# Mutating a nanobody against bacterial holo-[acyl-carrier-protein] synthase

The starting design is a 119-residue nanobody modelled against strands of bacterial holo-[acyl-carrier-protein] synthase and the helix and loops beside them. Every structure and every effect on binding described here comes from computation, with nothing measured.

Target sequence: MVLGVGIDIIEVSRIKQSIENYGERFLNRIYTPDEIEYSNAFKDKKYLHFAARFAAKEAFSKAIGTGLTDGFHFKEISISNKSNGEPHIILSGNTLERYAGEIFHISLSHINDVAVATVIREKI

Starting nanobody: DVQLVESGGGLVQAGGSLRLSCAASGFTFSSYNMYWGRQAPGKGREWVSGINKDGSNTAYAKSVKGRFTISRDNAKNTLYLQMNNLKPEDTALYYCARIEQGRRPKVYWGQGTQVTVSS

A model of the two together, with the target as the first chain:
């Protein structure tokens, strides 16, 4: 049974600007070390990967109904990658505790300066 | 192939304890969050507990919080559930699970180990 849906669209240049303006403070607040390491490996395309992950976390927040409120924790939803490059979600902290019994579908796409993510929340 | 093999179930009196184990193979165990679920006779499966990949975060269903402890040993590819102060309502088939969250979510279940709590 579907419990929620979230979608988010973001400009890659906005994420690039935040990273250039705030550097490690922005990165460490939003992304896990694994996410930073993975995204940085793409050099001039790294901002696309950061933007897609940001959109994924926002879409997740919409699917669970919190939005980006004080109860939402960006680093508790980590986007990891399989050897074939396919993304998957690793939950931790309070998010793991609250949603451990649920299934989350995620899809990411991008074109030019735009990244989009959708999340479907489903009970197990 | 992903394989999850549970053990350690049995018959125990109310108030007793059991420790369940789950031997994992066919995947990089330390890269995945792991879970325990259970299914009582004639009921659907319910989640019991979860633990993140490095063991630093745990989660419990309200019905078992404070009585059950999930843990993992990534060097031995083994998941554990310590169950204390068992109650008759804990009687169920207990499953180890890997829940894959992503574009094509999938739940990998073991065959389960029976826990029966007599009053």
């Amino acid at each position: 049974m579907v419990l929620g849906v979230g979608i988010d669209i973001i400009e890659v240049s906005r994420i690039k600007q935040s990273i250039e303006n705030y550097g490690e403070r922005f990165l460490n607040r939003i992304y896990t070390p694994d996410e930073i390491e993975y995204s940085n490996a793409f050099k001039d395309k790294k901002y696309l990967h950061f933007a897609a992950r940001f959109a994924a976390k926002e879409a997740f927040s919409k699917a669970i109904g919190t939005g980006l409120t004080d109860g939402f924790h960006f680093k508790e939803i980590s986007i990891s990658n399989k050897s074939n490059g396919e993304p998957h979600i690793i939950l931790s902290g309070n998010t793991l505790e609250r949603y451990a019994g649920e299934i989350f579908h995620i899809s990411l796409s991008h074109i030019n300066d735009v990244a989009v993510a959708t999340v479907i929340r489903e009970k197990i | 192939d992903v394989q999850l093999v549970e053990s350690g179930g049995g018959l125990v009196q109310a108030g007793g304890s059991l420790r369940l184990s789950c031997a994992a193979s066919g995947f990089t165990f330390s890269s995945y969050n792991m879970y325990w679920g259970r299914q009582a006779p004639g009921k659907g499966r319910e989640w019991v507990s979860g633990i993140n990949k490095d063991g630093s975060n745990t989660a419990y269903a309200k019905s078992v919080k404070g009585r059950f402890t999930i843990s993992r040993d990534n060097a031995k590819n083994t998941l554990y559930l310590q169950m204390n102060n068992l109650k008759p309502e804990d009687t169920a088939l207990y499953y180890c699970a890997r829940i894959e969250q992503g574009r094509r979510p999938k739940v990998y279940w073991g065959q389960g180990t029976q826990v029966t709590v007599s009053s």

Residues are numbered sequentially along each chain, without an antibody numbering scheme.

The binder's CDR3 meets the strands backbone to backbone: Q101 hydrogen-bonds with target I89, and G102 with target F104 and I106. Nearby, binder E100 forms a salt bridge with target K82, binder R103 rests on target E86, and binder P105 lies against target I103 and H105.

In CDR1, N33 hydrogen-bonds to the backbone of target L91, and Y35 covers target A100. CDR2 reaches target S92, G93, L96 and E97, while framework W47 sits over target A100 and G101. Each variant is made from, and compared with, the best design so far, called the incumbent.

## Q101H

Introduced into the starting design, Q101H produces a large gain in predicted binding. The glutamine lies against target I89 and I103 and hydrogen-bonds to the backbone of target E102 and F104. Histidine gives up the E102 bond, keeps the rest, and adds packing against target L91 and F104. Binder I99 also gains contact with target I103.

A flat ring that can still hydrogen-bond probably suits this site, where nonpolar side chains surround exposed backbone. Q101H is carried forward.

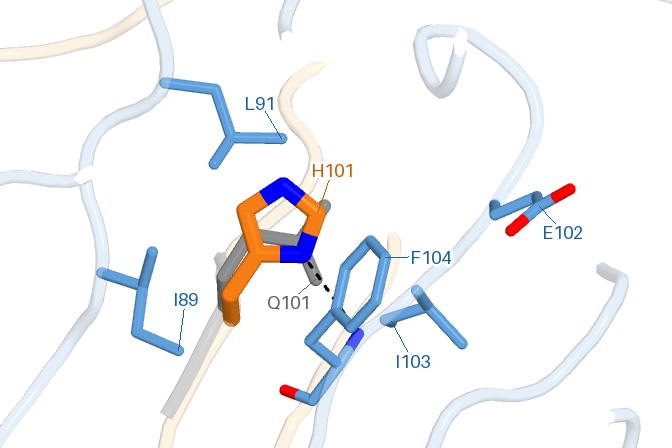
Q101H beside target I89, L91, E102, I103 and F104, with the old side chain gray, the new one orange and target residues blue. In every panel, a dashed line is a polar contact in that particular model; the description keeps to bonds found in a majority of the models.

## Y35E and I51V

The binder bearing Y35E and I51V is predicted to engage the target far less tightly than the incumbent does. Binder Y35 lies on target L96 and A100 in the incumbent, while I51 in CDR2 only grazes that leucine. The variant cannot be placed reliably. Putting a charge against a nonpolar patch is a plausible cause, but neither mutation is tested alone.

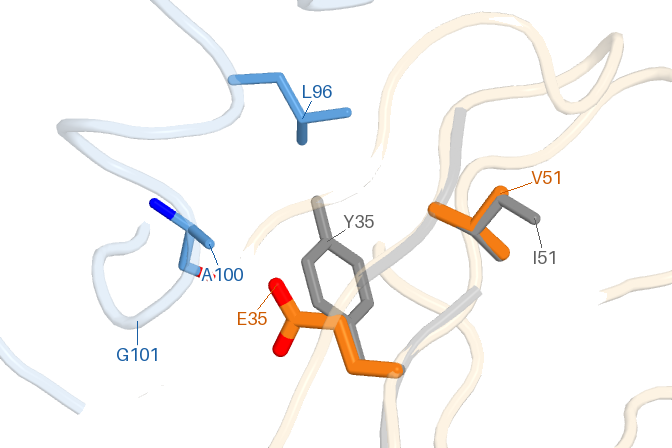
Y35E and I51V laid onto the earlier design's pose, with target L96, A100 and G101.

## H101Q and K106Q

With H101Q and K106Q, computed binding comes out much weaker than for the incumbent. The restored glutamine regains its bond to the target E102 backbone but loses target L91, and binder I99 no longer presses on target I103. Binder position 106 also loses its faint contact with that residue. Since H101Q undoes the earlier gain, it probably explains much of the drop.

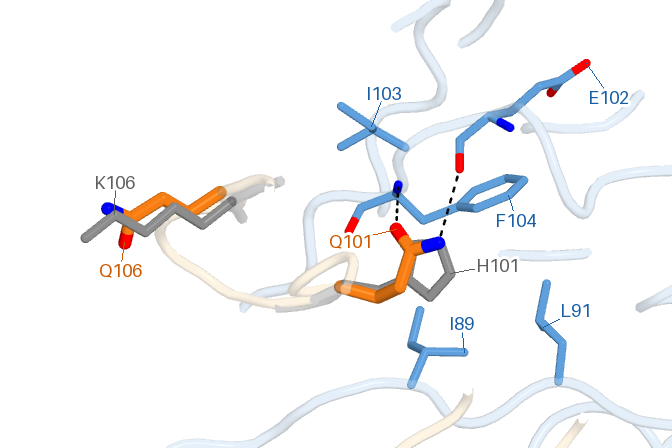
H101Q and K106Q, with target I89, L91, E102, I103 and F104.

## I51S and K106F

The binder is altered by I51S and K106F, and its predicted grip on the target loosens. Before and after, these positions merely brush target L96 and I103 respectively, and binder W109 even gains contact with target I124. The contacts do not explain the loss. Position 51 usually faces a nanobody's core, so serine may support CDR2 less well.

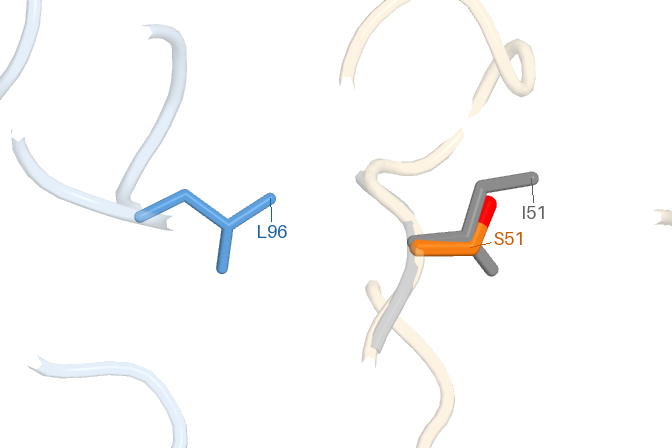
I51S, with target L96.

## G102R

By the model's reckoning, the G102R variant is a far weaker binder than the incumbent. The glycine pairs its backbone with target F104 and I106, whereas the arginine variant has no dependable pose. Having no side chain probably lets glycine draw this close to the strands, where arginine would struggle for room.

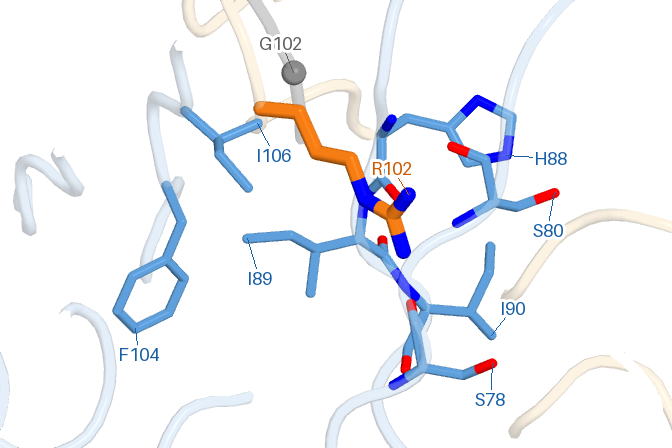
G102R laid onto the earlier design's pose, with target residues including H88, I89, F104 and I106.

## T58Y and K106I

Following T58Y and K106I, the target is expected to be bound worse than by the incumbent. Binder T58 in CDR2 has no lasting target contact, and tyrosine only just reaches target E97. Isoleucine at binder 106 skims target I103, as lysine does. Neither builds a substantial contact, and the cause of the loss is unclear.

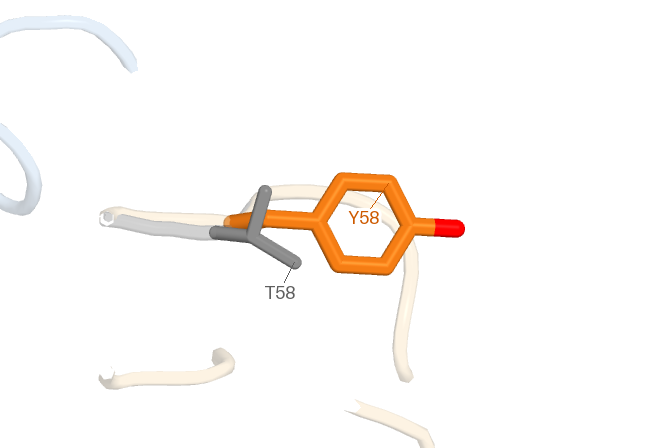
T58Y, with no target residue close enough to be drawn.

## S31Y

Introduced into the incumbent, S31Y produces essentially no net change in predicted binding. Serine and tyrosine alike make only glancing contact with target I90. This CDR1 position seems to lie at the rim, where a ring is tolerated but finds little to hold. The mutation is not kept.

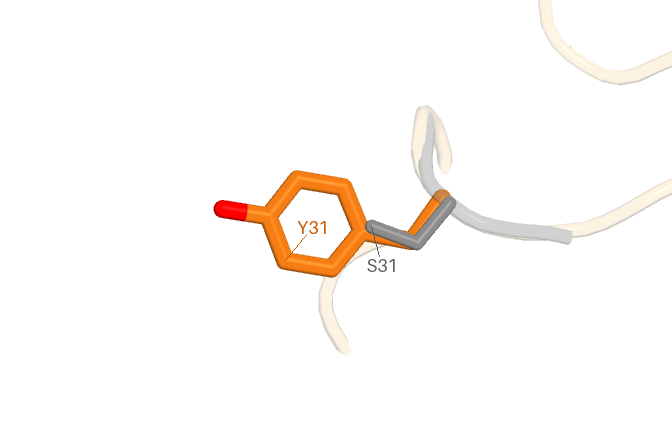
S31Y, with no target residue near enough to be drawn.

## H101K

The binder bearing H101K is modelled as engaging the target far less tightly than the incumbent does. Histidine nestles among target I89, L91, I103 and F104, but with lysine no trustworthy pose emerges. A flexible chain with a charged tip is probably costly to bury among these nonpolar residues.

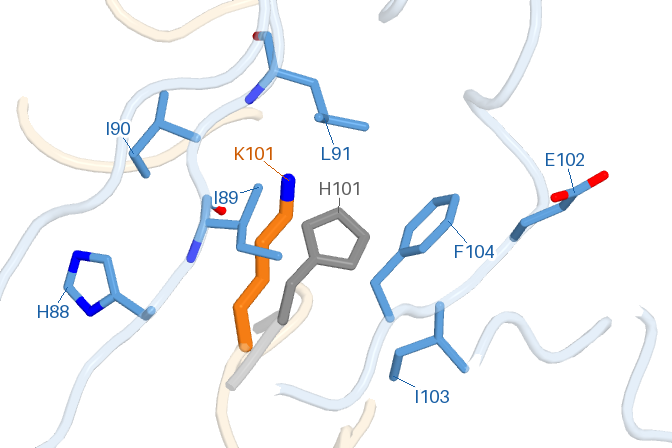
H101K laid onto the earlier design's pose, with target residues including I89, L91, I103 and F104.

## H101L

With H101L, predicted binding comes out far weaker than for the incumbent. The binder adopts a different pose, in which leucine leaves the histidine's site and meets target V2, H105, I120 and E122. Nonpolar bulk alone appears insufficient, perhaps because a leucine side chain cannot hydrogen-bond to the backbone of target F104.

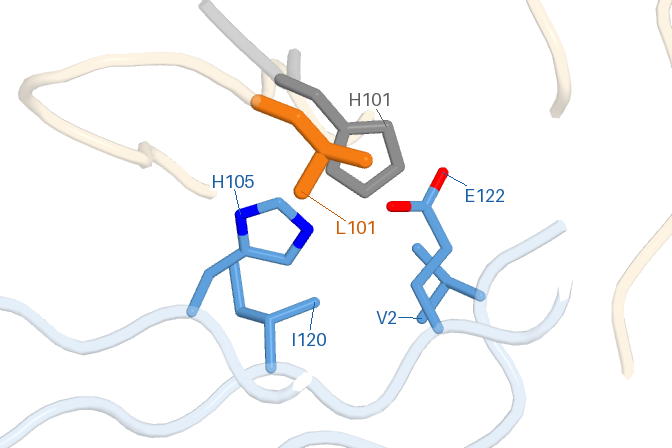
H101L with the old binder laid onto the new pose, beside target V2, H105, I120 and E122.

## N52G and P105T

The binder is altered by N52G and P105T, and its modelled grip tightens. Threonine preserves proline's packing against target I103 and H105 and adds hydrogen bonds to target H105 and the target F104 backbone. Its own backbone also bonds to target H105. In CDR2, N52 lightly touches target L91, S92 and L96, and glycine retains only the last.

Elsewhere, binder N33 gains packing on target L96, and binder N57 a hydrogen bond to target E97. Binder Y35 and I99 ease off target L96 and I124 respectively, and binder G102 loses its bond with target F104.

Threonine offers a hydroxyl and a backbone NH, both absent from proline, which plausibly suits an exposed strand. The credit cannot be divided between the mutations, however, and both are carried forward.

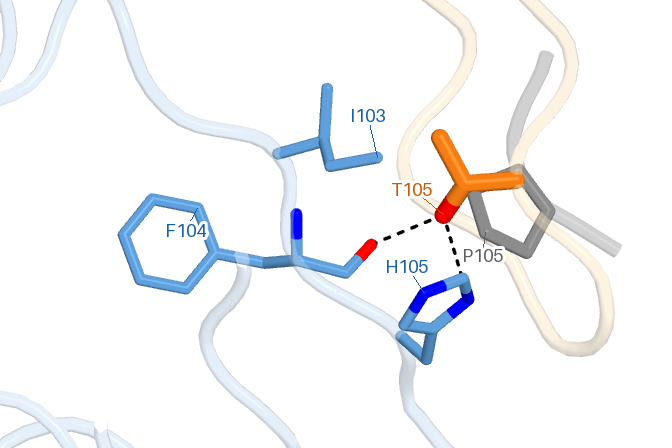
P105T, with target I103, F104 and H105.

## N33F and H101R

By the model's reckoning, the variant with N33F and H101R is a much weaker binder than the new incumbent. The pose shifts. Phenylalanine rests on target I90, giving up asparagine's contacts with target L91 and L96. Arginine keeps the backbone pairing with target I89 but stops packing on target I89 and I103, and bonds to the backbone of target A100 and E102. Binder Y35 and N57 lose contacts too. Either larger side chain could be displacing the binder.

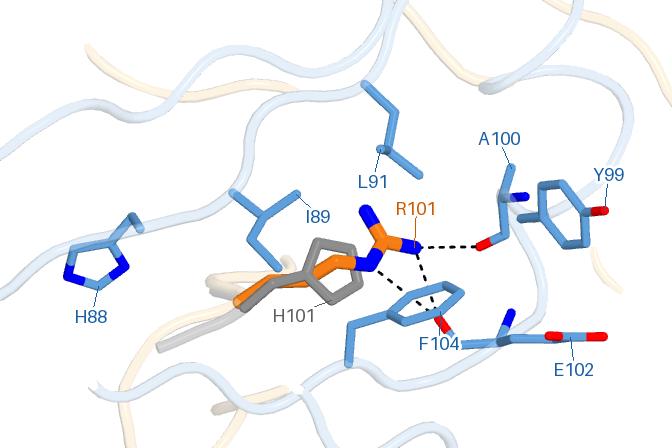
H101R, with target residues including I89, A100, E102 and F104.

## Y35W

Following Y35W, the target is predicted to be bound less well than by the incumbent. Tyrosine sits on target A100, whereas tryptophan lies against target G101, I103 and I124. Meanwhile binder N33 loses its packing on target L96, and binder T105 loses a hydrogen bond to target H105. The bigger ring seems to gain its contacts at the expense of others.

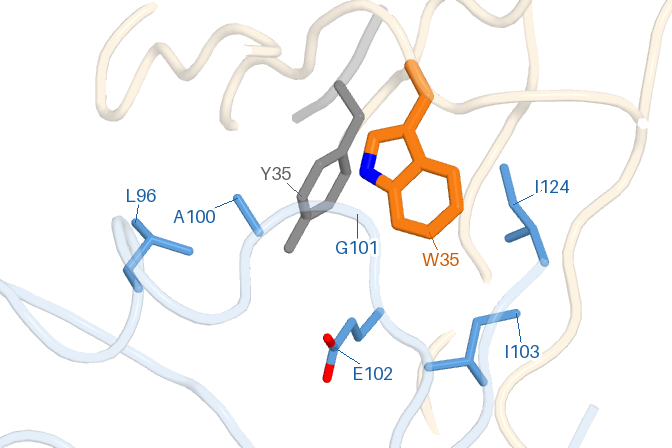
Y35W, with target residues including L96, A100, G101, I103 and I124.

## H101Q

Introduced alone into the incumbent, H101Q produces a loss in computed binding. Glutamine retains the hydrogen bonds and packing with target I89 and F104, but lacks histidine's contact with target I103. This supports the idea that both residues satisfy the target's backbone, while the ring fills the site better.

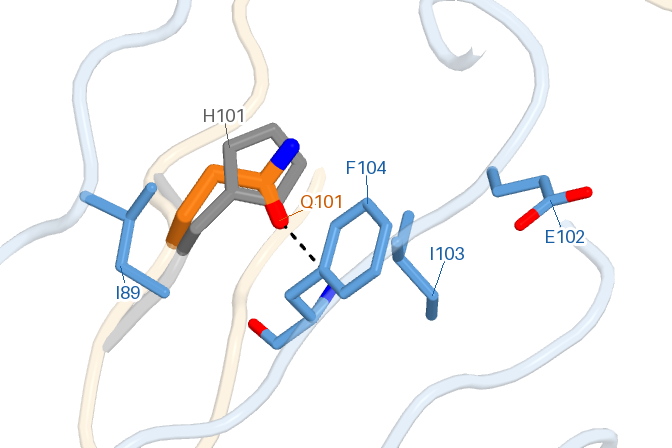
H101Q, with target I89, E102, I103 and F104.

## I99F and V107I

The binder bearing I99F and V107I is expected to engage the target much less tightly than the incumbent does. Binder I99 only grazes target I124, while phenylalanine presses on target I103 and I124. Binder position 107 stays marginal, adding a light touch on target I124 to that on I103. Binder N57 loses its bond to target E97, so extra bulk in CDR3 may disturb how CDR2 sits.

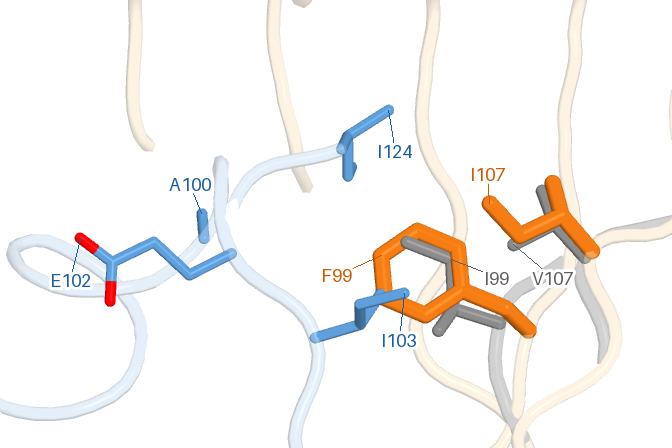
I99F and V107I, with target A100, E102, I103 and I124.

## N33L and V107M

With N33L and V107M, modelled binding comes out far weaker than for the incumbent. Leucine cannot make asparagine's bond to the target L91 backbone and moves from target L96 to I90, while methionine makes fuller contact with target I103 than valine does.

Binder N57 trades its packing on target G93 and its bond to target E97 for contact with target S92. Binder A59 meets target L96, and binder K65 forms a salt bridge with target E97. The lost hydrogen bonds may outweigh these additions, though neither mutation is isolated.

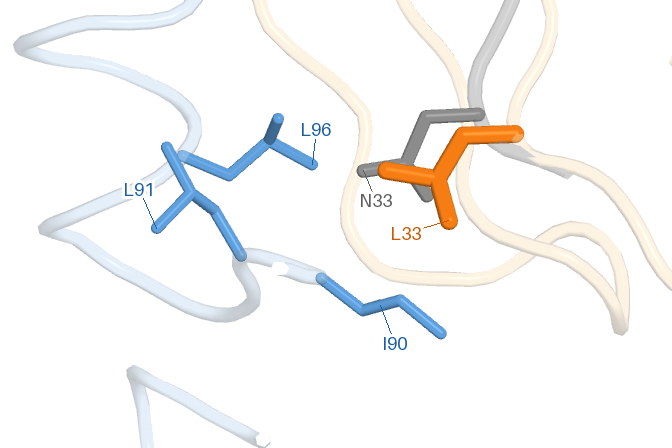
N33L, with target I90, L91 and L96.

## G52Y and H101D

The binder is altered by G52Y and H101D, and its predicted grip loosens greatly. In the incumbent, G52 lies just within reach of target L96, and H101 fits against target I89, I103 and F104. The variant's placement is too uncertain to read contacts from. Aspartate may bring an unwelcome charge to a nonpolar site, and tyrosine may crowd CDR2.

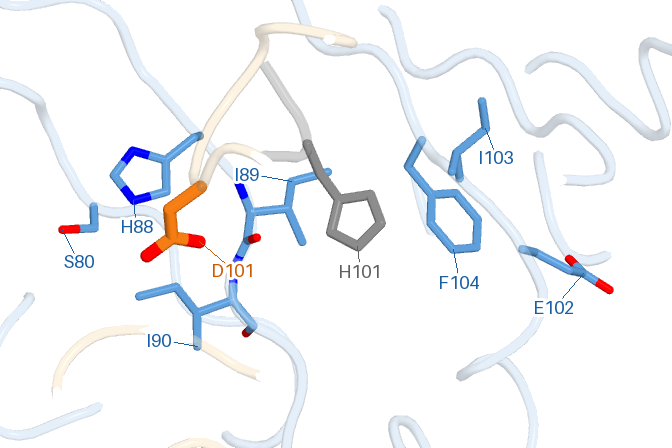
H101D laid onto the earlier design's pose, with target residues including I89, E102, I103 and F104.

## The design with N52G, Q101H and P105T

The best design overall carries N52G, Q101H and P105T. It is predicted to bind far better than the start, with moderate confidence in its modelled interface.

Final sequence: DVQLVESGGGLVQAGGSLRLSCAASGFTFSSYNMYWGRQAPGKGREWVSGIGKDGSNTAYAKSVKGRFTISRDNAKNTLYLQMNNLKPEDTALYYCARIEHGRRTKVYWGQGTQVTVSS

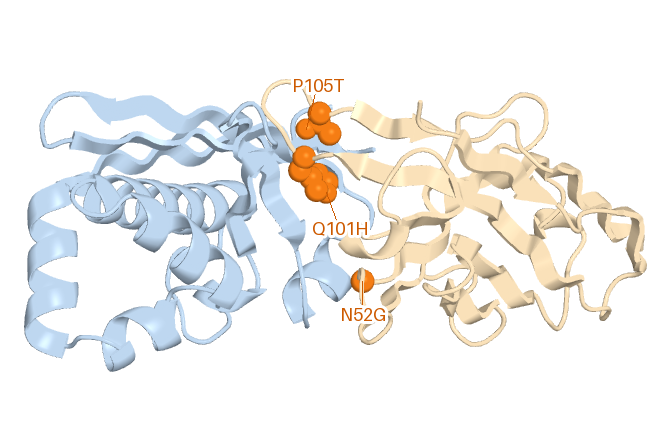
The whole final complex, with the target pale blue, the binder pale orange and the side chains that differ from the start as orange spheres.

## What this target wants from a binder

The predictions favor a CDR3 that hydrogen-bonds along the target's strands while covering target I89, I103 and F104. At binder 101, histidine does best, combining a compact ring with hydrogen bonding. Glutamine falls short, and every variant with leucine or a charged residue there fares far worse. Glycine is favored at binder 102, as is threonine at 105 beside target H105, the latter tested only together with glycine at binder 52.

Around this core, the favored design keeps a small polar N33 on the backbone of target L91, aromatic Y35 and W47 over target A100, and N57 bonded to target G93 and E97. Binder E100 supplies the charge that pairs with target K82.

The predictions argue against arginine at binder 102 and tryptophan at 35. Less directly, paired mutations warn against nonpolar replacements at binder 33, a negative charge at 35, and more bulk at 99 and 107. Changes at the marginal binder positions 31, 51, 58 and 106 bring no predicted gain in the variants tried, and extra packing is disfavored where it costs the hydrogen bonds of binder N33, N57 or T105.